# Antibody substitutions against a PepSY-like protein

The target is a putative beta-lactamase-inhibitor-like, PepSY-like protein from Sphingobacteriaceae.

Target sequence: MMKNTFKILPALLLFSASLHASPPNRFDEEVVMSTTLFDHKPVVQVSLPKTALAFIQKHFGKTAVREVKAKKSPTPQGTFYEVKLADDTEIDFGKAGNWIEAKAEEPNKLPTSFFPGAIQAYLKKKFSGIGVESIDKSAAGYKLELTNDTKLYFNANGGFLRKKK

Starting antibody Fv, with VH and VL each numbered sequentially: VH: QVQLVQSGAEVKKPGSSVKVSCKASGYNFTDHMLHWVRQAPGQGLEWMGIILPALGFIYYNQRFKGRVTITADESTSTAYMELSSLRSEDTAVYYCARDDPPADTMAYWGQGTLVTVSS VL: DIVMTQTPLSLSVTPGQPASISCRSSQSLLDSDGNTQLHWYLQKPGQSPQLLIYKVSNRASGVPDRFSGSGSGTDFTLKISRVEAEDVGVYYCMQDYETLPTFGQGTKLEIK

The predicted pose of the binder on its target:
């Protein structure tokens, strides 16, 4: 009850020194710094593999988890968990906590620290200064979408295959 | 050295709330998962919830959903667990515990806080 | 929830004799990093729980060699090669494969 009760919900007349968590969006389907007193924080309703949580902490650092959803009918190799971060970045994880897909929300871009090394090297060489909006991993390889709308395709070993505009 | 020091024992009446504190030292407070686990007299361990302060990640055992609130104050490196609408079956020792690399599991435990719920 | 089932729930052992405790999980505990997230705790009388064995077979710091863990898939075992008086207490297996950890029921070890 207490976590669902707002003391001051857009009490805009109140002081900006207070930081409030994001408002809820949808009914069913699916939110400081924990350093100081804040009345409202995301509550995750779905358990997440510990390795997925560690992955988020390692690569997405200070971006809080807003929401975790379990996929209703997952395939064995597909998405089991859909995570939304506070900056609206979405990350999909498989049953064992392996990442599958990540997508940043404009104007943000993805960190590339979790990409295969060959893909990181290719981006540094050919697309320096251009961010990555999304990456999708499958048995066939990797598909990236850059912030300039370029699509890049790589094989499962991270070897470049083709570019598409 | 990692230490978790909990607040002292409490006696509460049914229907009231209790808030147990866990002050952490010896590590970067926000970077580690902190758990709450309780144990009723003569019973096994019952996991209550977790916070990872760096991500604002909190998850509760569904058996406590709605009655348990876990918070953290990074400026004092202190986590809190509040249990509301207390019943006699909530009489237990309440522990905080922190994960430890390389074990990556609950390795550091607070001393425990006895909460007695009686009329 | 991942269910953890311990057997036996109680052991009475003559000092110097071996002891063995079994734990079964309702699903695989192998994560994407290749670790099996199955752990063993000991709670001695009047004390907080203490970590004994992590990730199936690794002894925590300060834990004597007479404690060993093994297993794979969903079946796991804690063994004490020669039980000593200080080993009395309740032993729990636990999984934290997900952010919802669950404990086994506990196995009480007593000296005969």
């Amino acid at each position: 009850m207490m976590k669902n009760t707002f003391k001051i919900l857009p009490a805009l007349l109140l002081f900006s020194a207070s930081l409030h968590a994001s408002p809820p969006n949808r009914f069913d389907e699916e939110v400081v710094m924990s350093t100081t007193l804040f009345d409202h924080k995301p509550v995750v309703q779905v358990s997440l593999p510990k390795t997925a949580l560690a992955f988020i902490q390692k690569h997405f650092g200070k971006t809080a988890v807003r929401e975790v959803k379990a996929k209703k009918s997952p395939t064995p190799q597909g998405t089991f968990y859909e995570v939304k971060l506070a900056d609206d970045t979405e990350i999909d994880f498989g049953k064992a906590g392996n990442w599958i897909e990540a997508k940043a929300e404009e104007p943000n871009k993805l960190p590339t620290s979790f990409f295969p090394g060959a893909i990181q090297a290719y981006l540094k060489k050919k697309f320096s200064g251009i961010g990555v909006e999304s990456i999708d991993k499958s048995a066939a390889g990797y598909k990236l979408e850059l912030t300039n709308d370029t699509k890049l395709y790589f094989n499962a070993n991270g070897g470049f295959l083709r570019k598409k505009k | 050295q990692v230490q978790l020091v909990q607040s002292g024992a409490e006696v509460k009446k049914p229907g009231s709330s209790v808030k147990v504190s866990c002050k952490a030292s010896g590590y970067n407070f926000t970077d580690h998962m902190l758990h709450w686990v309780r144990q009723a007299p003569g019973q096994g361990l019952e996991w209550m919830g977790i916070i990872l302060p760096a991500l604002g990640f909190i998850y509760y055992n569904q058996r406590f959903k709605g009655r348990v609130t876990i918070t953290a104050d990074e400026s004092t490196s202190t986590a809190y667990m509040e249990l509301s609408s207390l019943r006699s079956e909530d009489t237990a020792v309440y522990y905080c515990a922190r994960d430890d690399p390389p074990a990556d599991t609950m390795a550091y435990w607070g001393q425990g806080t006895l909460v007695t719920v009686s009329s | 929830d991942i269910v953890m089932t311990q057997t036996p729930l109680s052991l009475s052992v003559t000092p110097g004799q071996p002891a063995s405790i079994s734990c079964r999980s309702s699903q695989s505990l192998l994560d994407s990093d290749g670790n099996t997230q199955l752990h063993w705790y000991l709670q001695k009388p009047g004390q907080s729980p203490q970590l004994l064995i992590y990730k199936v077979s690794n002894r925590a710091s300060g834990v004597p060699d007479r404690f060993s863990g093994s297993g794979s898939g969903t079946d796991f075992t804690l063994k004490i090669s020669r039980v000593e008086a200080e080993d009395v207490g309740v032993y729990y297996c636990m999984q934290d494969y997900e952010t919802l950890p669950t404990f086994g029921q506990g196995t009480k070890l007593e000296i005969k």

All structures and binding effects here are computed predictions, untested by experiment.

## VL L30F

Problem: With the starting antibody as the reference, what does VL L30F in CDR-L1 do?

Solution: The predicted effect is negative, and the reference stays. Leucine only grazes target A96. The phenylalanine candidate cannot be placed reliably on the target, so contacts cannot explain the result.

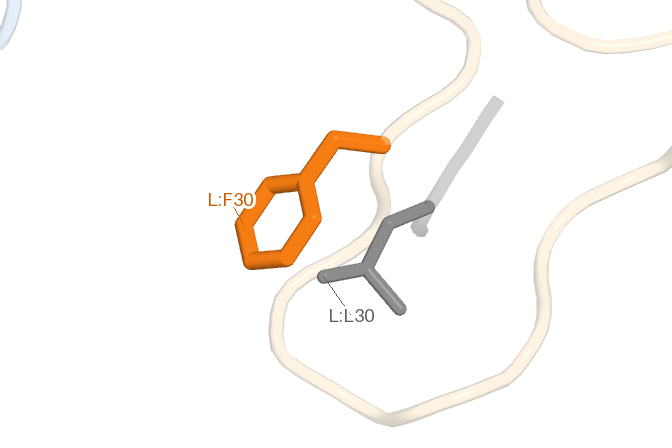
VL L30F is overlaid on the reference pose, with the old side chain gray, the new one orange and no target residue (blue elsewhere) near enough to show. The close-ups each come from a single predicted structure, whose polar contacts are dashed; the discussion ignores those that don't recur across predictions.

## VH G56R

Problem: What follows from adding a side chain in CDR-H2 with VH G56R?

Solution: This candidate is predicted to bind more tightly and becomes the reference. Glycine hardly reaches target A64 and V65, whereas arginine, in a shifted pose, lies against target T35, F38 and A64. Its long side chain probably helps by covering surface that glycine leaves open.

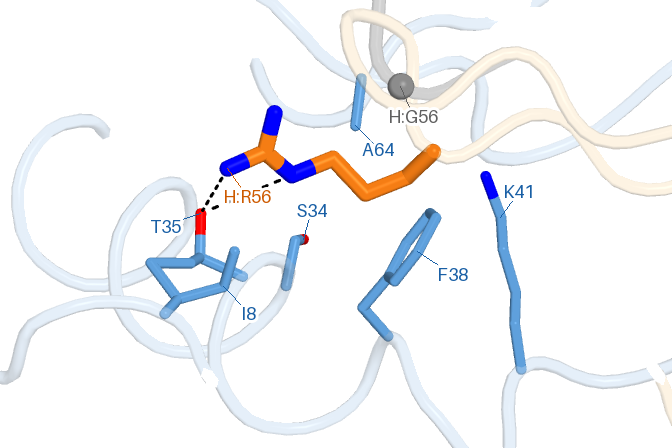
VH G56R is shown with nearby target residues, including T35, F38 and A64.

## VH L52N

Problem: How does the polar substitution VH L52N fare in CDR-H2?

Solution: The candidate is expected to be a weaker binder, so leucine stays. Asparagine hydrogen-bonds to target Q57 but gives up leucine's packing against L53 and Q57. The pose moves, adding contacts with target Q45 and K50 while separating VH M33 and L55 from target L53. The new contacts apparently do not repay the lost nonpolar packing.

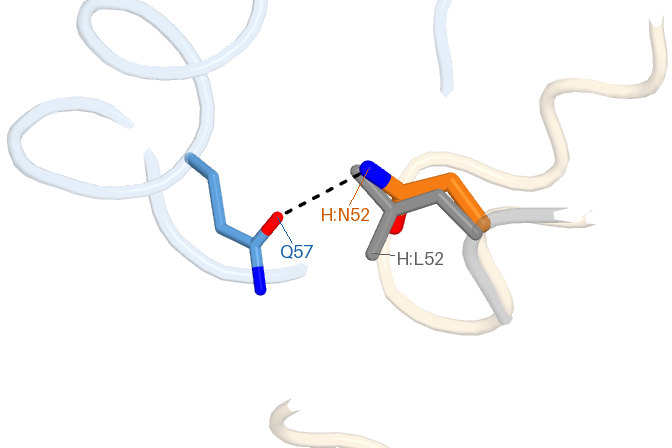
VH L52N appears beside target Q57, with the reference overlaid on the new pose.

## VH L55I

Problem: Does moving a side-chain branch in CDR-H2, through VH L55I, matter?

Solution: Yes, the predicted effect is negative, and the substitution is dropped. Isoleucine keeps leucine's contacts with target I56, Q57 and V65, but exchanges L53 for G61. As the pose adjusts, VL T99 reaches target L53, while VH F57 leaves target V65 and VL E98 loses its hydrogen bond to target Y81. Shape seems to count here as well as hydrophobicity.

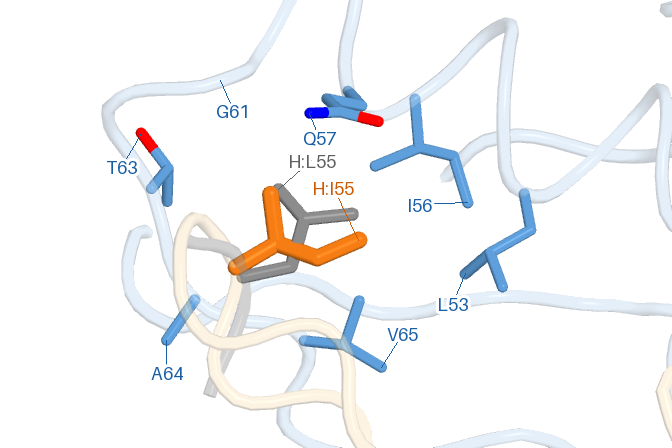
VH L55I is shown among target residues including L53, I56, Q57, G61 and V65.

## VL T99H

Problem: What happens when VL T99H puts a ring into CDR-L3?

Solution: The antibody is predicted to bind more weakly, so threonine remains. Threonine hydrogen-bonds to the backbone of target L48 through its own backbone and its hydroxyl. Histidine loses these bonds and rests against target S47, and the altered pose costs contacts with target L53 and A96. The ring probably cannot reproduce threonine's close fit.

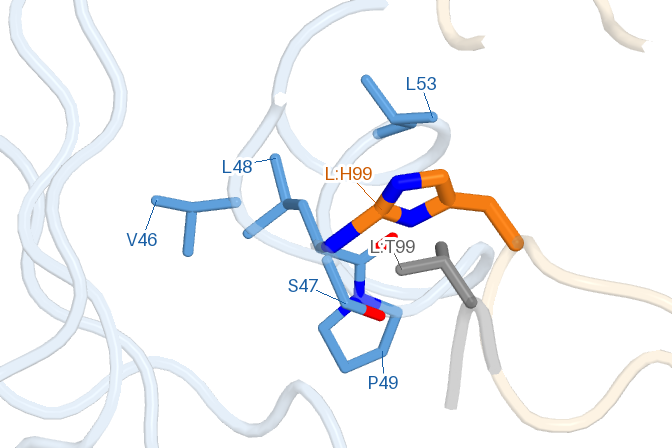
VL T99H is shown with target V46, S47, L48, P49 and L53.

## VH Y59F

Problem: What is the effect of removing a CDR-H2 hydroxyl with VH Y59F?

Solution: Predicted binding is essentially unchanged, and the reference keeps tyrosine. Phenylalanine still lies along target Q45, V46 and S47, though it loses V44. The ring appears to do most of the work.

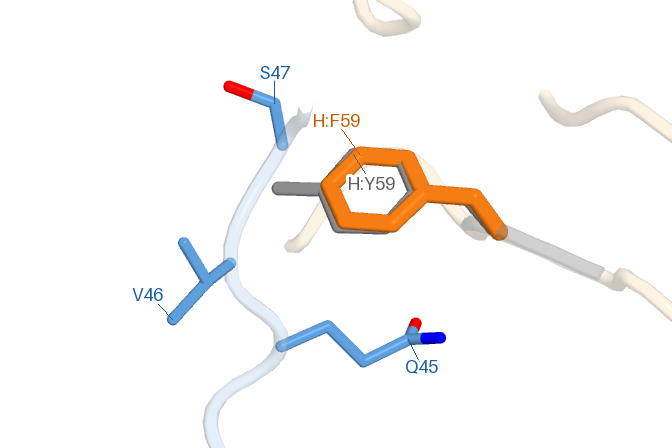
VH Y59F appears with target Q45, V46 and S47, with the reference overlaid on the new pose.

## VH L52T

Problem: How does VH L52T in CDR-H2 compare with the reference?

Solution: It is predicted to bind far more weakly and is set aside. Leucine sits against target L53 and Q57, but the threonine candidate has no dependable pose for comparison. Together with asparagine, it suggests that this position prefers a larger, nonpolar side chain.

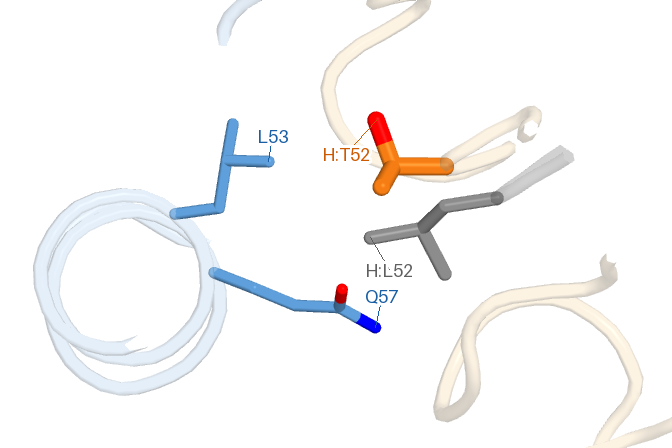
VH L52T is shown with target L53 and Q57.

## VL Y97R

Problem: What comes of exchanging a ring for a positive charge with VL Y97R in CDR-L3?

Solution: The predicted effect is positive, making this the reference. Arginine keeps the backbone hydrogen bond with target K50 but lacks tyrosine's bond to the backbone of target K95. In the shifted pose, VL D96 gains a backbone hydrogen bond to target K50, and VL E98 meets target P49. The benefit may therefore be indirect.

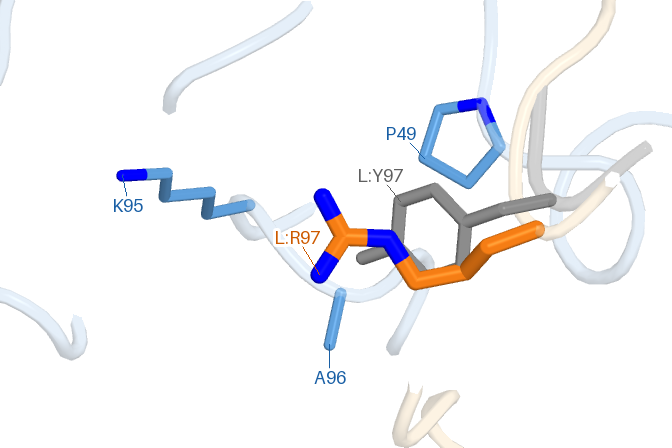
VL Y97R is shown with target P49, K95 and A96.

## VL D96S

Problem: What does removing a CDR-L3 charge with VL D96S do?

Solution: A weaker binder is expected, and aspartate is retained. Aspartate packs against target K50 and forms a salt bridge with it, while serine scarcely reaches it. VH D99 gains a bridge to that lysine as the pose moves, but VL E98 loses target L48 and P49. The cost may lie in this rearrangement as much as in the missing charge.

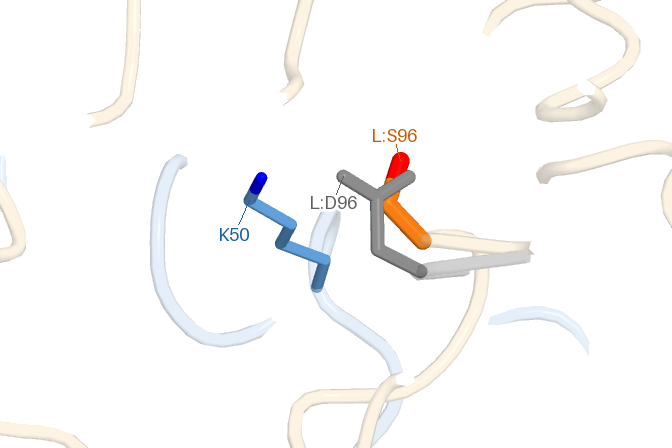
VL D96S appears beside target K50, with the reference overlaid on the new pose.

## VL S32N

Problem: How does CDR-L1 respond to VL S32N?

Solution: The predicted effect is neutral, so serine stays. Either residue contacts target A96, G97 and N98 and makes a backbone hydrogen bond with A96. Asparagine, in a shifted pose, loses serine's side-chain hydrogen bonds but packs against target T51, apparently an even trade.

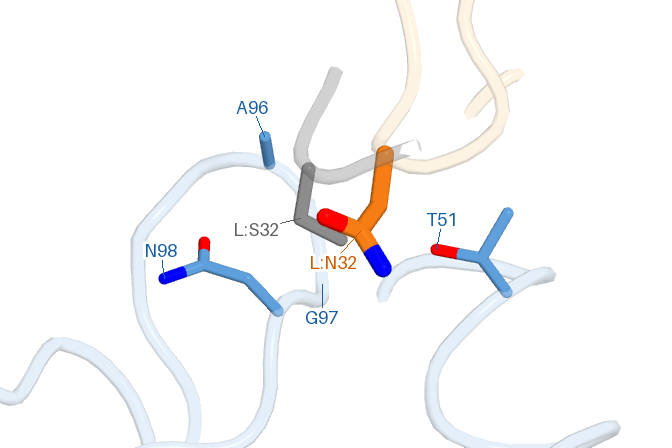
VL S32N is shown with target T51, A96, G97 and N98.

## VL E98M

Problem: What happens when VL E98M replaces a CDR-L3 acid with a nonpolar residue?

Solution: The candidate is expected to be a stronger binder and takes over as the reference. Glutamate contacts target L48 and P49, and methionine adds S47 and Y81. A flexible, uncharged chain plausibly suits this largely hydrophobic patch, even though the new pose costs VL D96 its packing and backbone hydrogen bond with target K50.

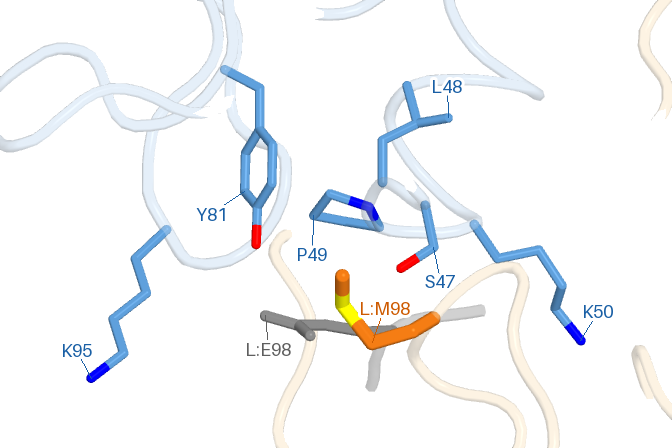
VL E98M is shown with target residues including S47, L48, P49 and Y81.

## VL T99A

Problem: How does a smaller CDR-L3 side chain, from VL T99A, fare?

Solution: It is predicted to weaken binding and is not kept. Alanine preserves the backbone hydrogen bond with target L48 but loses threonine's hydroxyl bond and packing there, the likely cause. The pose also changes: VH R56 moves from target F38 to F6, and new hydrogen bonds to target Q45 and K50 do not appear to compensate.

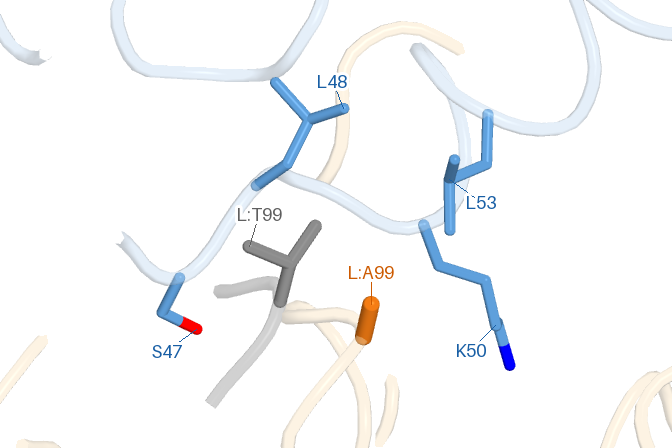
VL T99A is shown with target S47, L48, K50 and L53.

## VL R97F

Problem: What does an aromatic ring do when VL R97F returns one to CDR-L3?

Solution: Tighter binding is predicted, and the candidate becomes the reference. Arginine, which by now hydrogen-bonds to the backbone of target K95, gives way to a ring resting on target P49 and A96. The backbone bond with target K50 persists, and VL D33 replaces VL S32 as hydrogen-bond partner to target T51. Nonpolar packing seems worth more than the K95 bond that tyrosine and arginine can make.

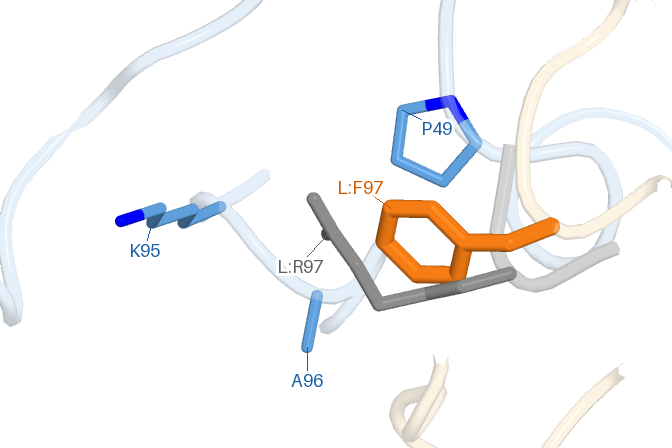
VL R97F is shown with target P49, K95 and A96.

## VL T99A alongside VL F97

Problem: With VL F97 in place, what does VL T99A do?

Solution: The predicted effect is again negative, and threonine stays. Alanine keeps the backbone bond with target L48 and adds one to S47, but forfeits the hydroxyl bond and packing that now spans target L48, K50 and L53. The shifted pose gains polar contacts with target K50 and T51 while losing VH packing on target F38 and V44. Threonine's size and hydroxyl probably both contribute.

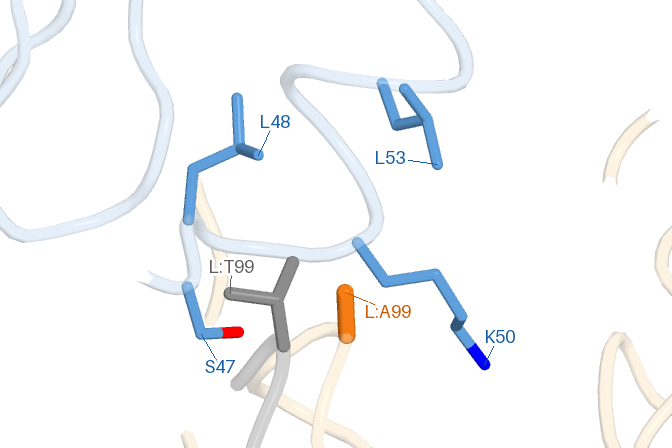
VL T99A is drawn beside target S47, L48, K50 and L53.

## VL D96S alongside VL F97 and M98

Problem: How does VL D96S fare now that its CDR-L3 neighbors have changed?

Solution: Predicted binding is about the same, leaving the reference in place. Serine again gives up the salt bridge and packing with target K50. VL S32 regains its bond to target T51, while VH R56 loses target F38 and VL M98 loses target Y81. The contacts do not clearly explain this tolerance, although VH D99 already pairs with target K50 in this reference and may cushion the loss.

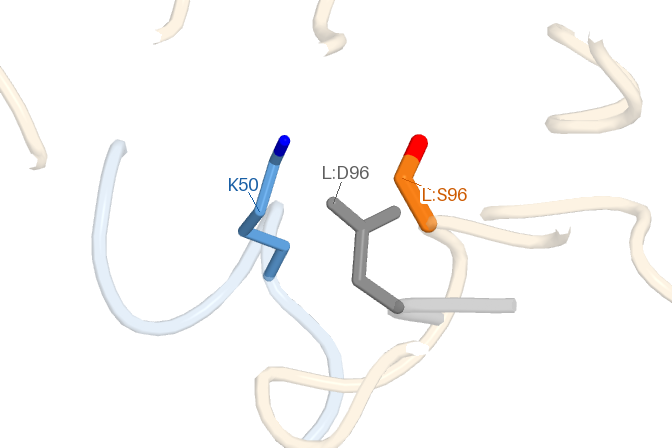
VL D96S is shown with target K50.

## VH G56R + VL Y97F + VL E98M

The best design overall carries these three substitutions. It has a confidently modeled interface and is predicted to bind far more tightly than the starting antibody.

Final sequence: VH: QVQLVQSGAEVKKPGSSVKVSCKASGYNFTDHMLHWVRQAPGQGLEWMGIILPALRFIYYNQRFKGRVTITADESTSTAYMELSSLRSEDTAVYYCARDDPPADTMAYWGQGTLVTVSS VL: DIVMTQTPLSLSVTPGQPASISCRSSQSLLDSDGNTQLHWYLQKPGQSPQLLIYKVSNRASGVPDRFSGSGSGTDFTLKISRVEAEDVGVYYCMQDFMTLPTFGQGTKLEIK

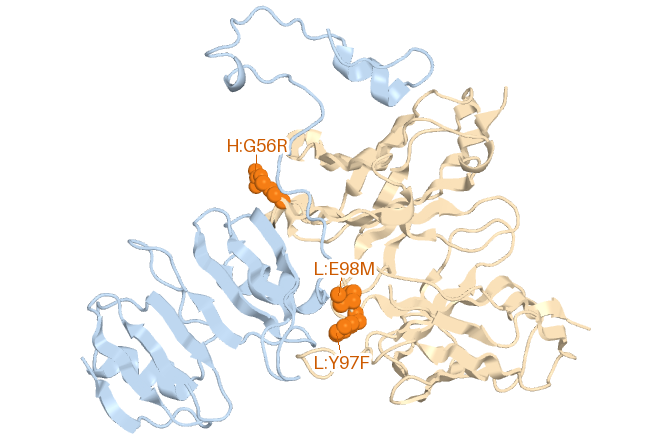
The final complex has the target in pale blue and the antibody in pale orange, with VH R56, VL F97 and VL M98 as orange spheres.

## What the predictions favor

CDR-L3 holds the target stretch from S47 to K50. The predictions favor nonpolar side chains at VL 97 and 98: phenylalanine against target P49 and A96, and methionine against target L48, P49 and Y81. At VL 99 they favor threonine, which hydrogen-bonds to the backbone of target L48. Target K50 pairs with the acids VH D99 and VL D96, though the need for the latter depends on context.

In CDR-H2, the models prefer leucines at VH 52 and 55 against the target helix around Q57, and a long arginine at VH 56 reaching target F38 and A64. VH 59 accepts tyrosine or phenylalanine, and VL 32 in CDR-L1 accepts serine or asparagine.

The predictions argue against small polar residues at VH 52, especially threonine, as well as isoleucine at VH 55, phenylalanine at VL 30, and histidine or alanine at VL 99.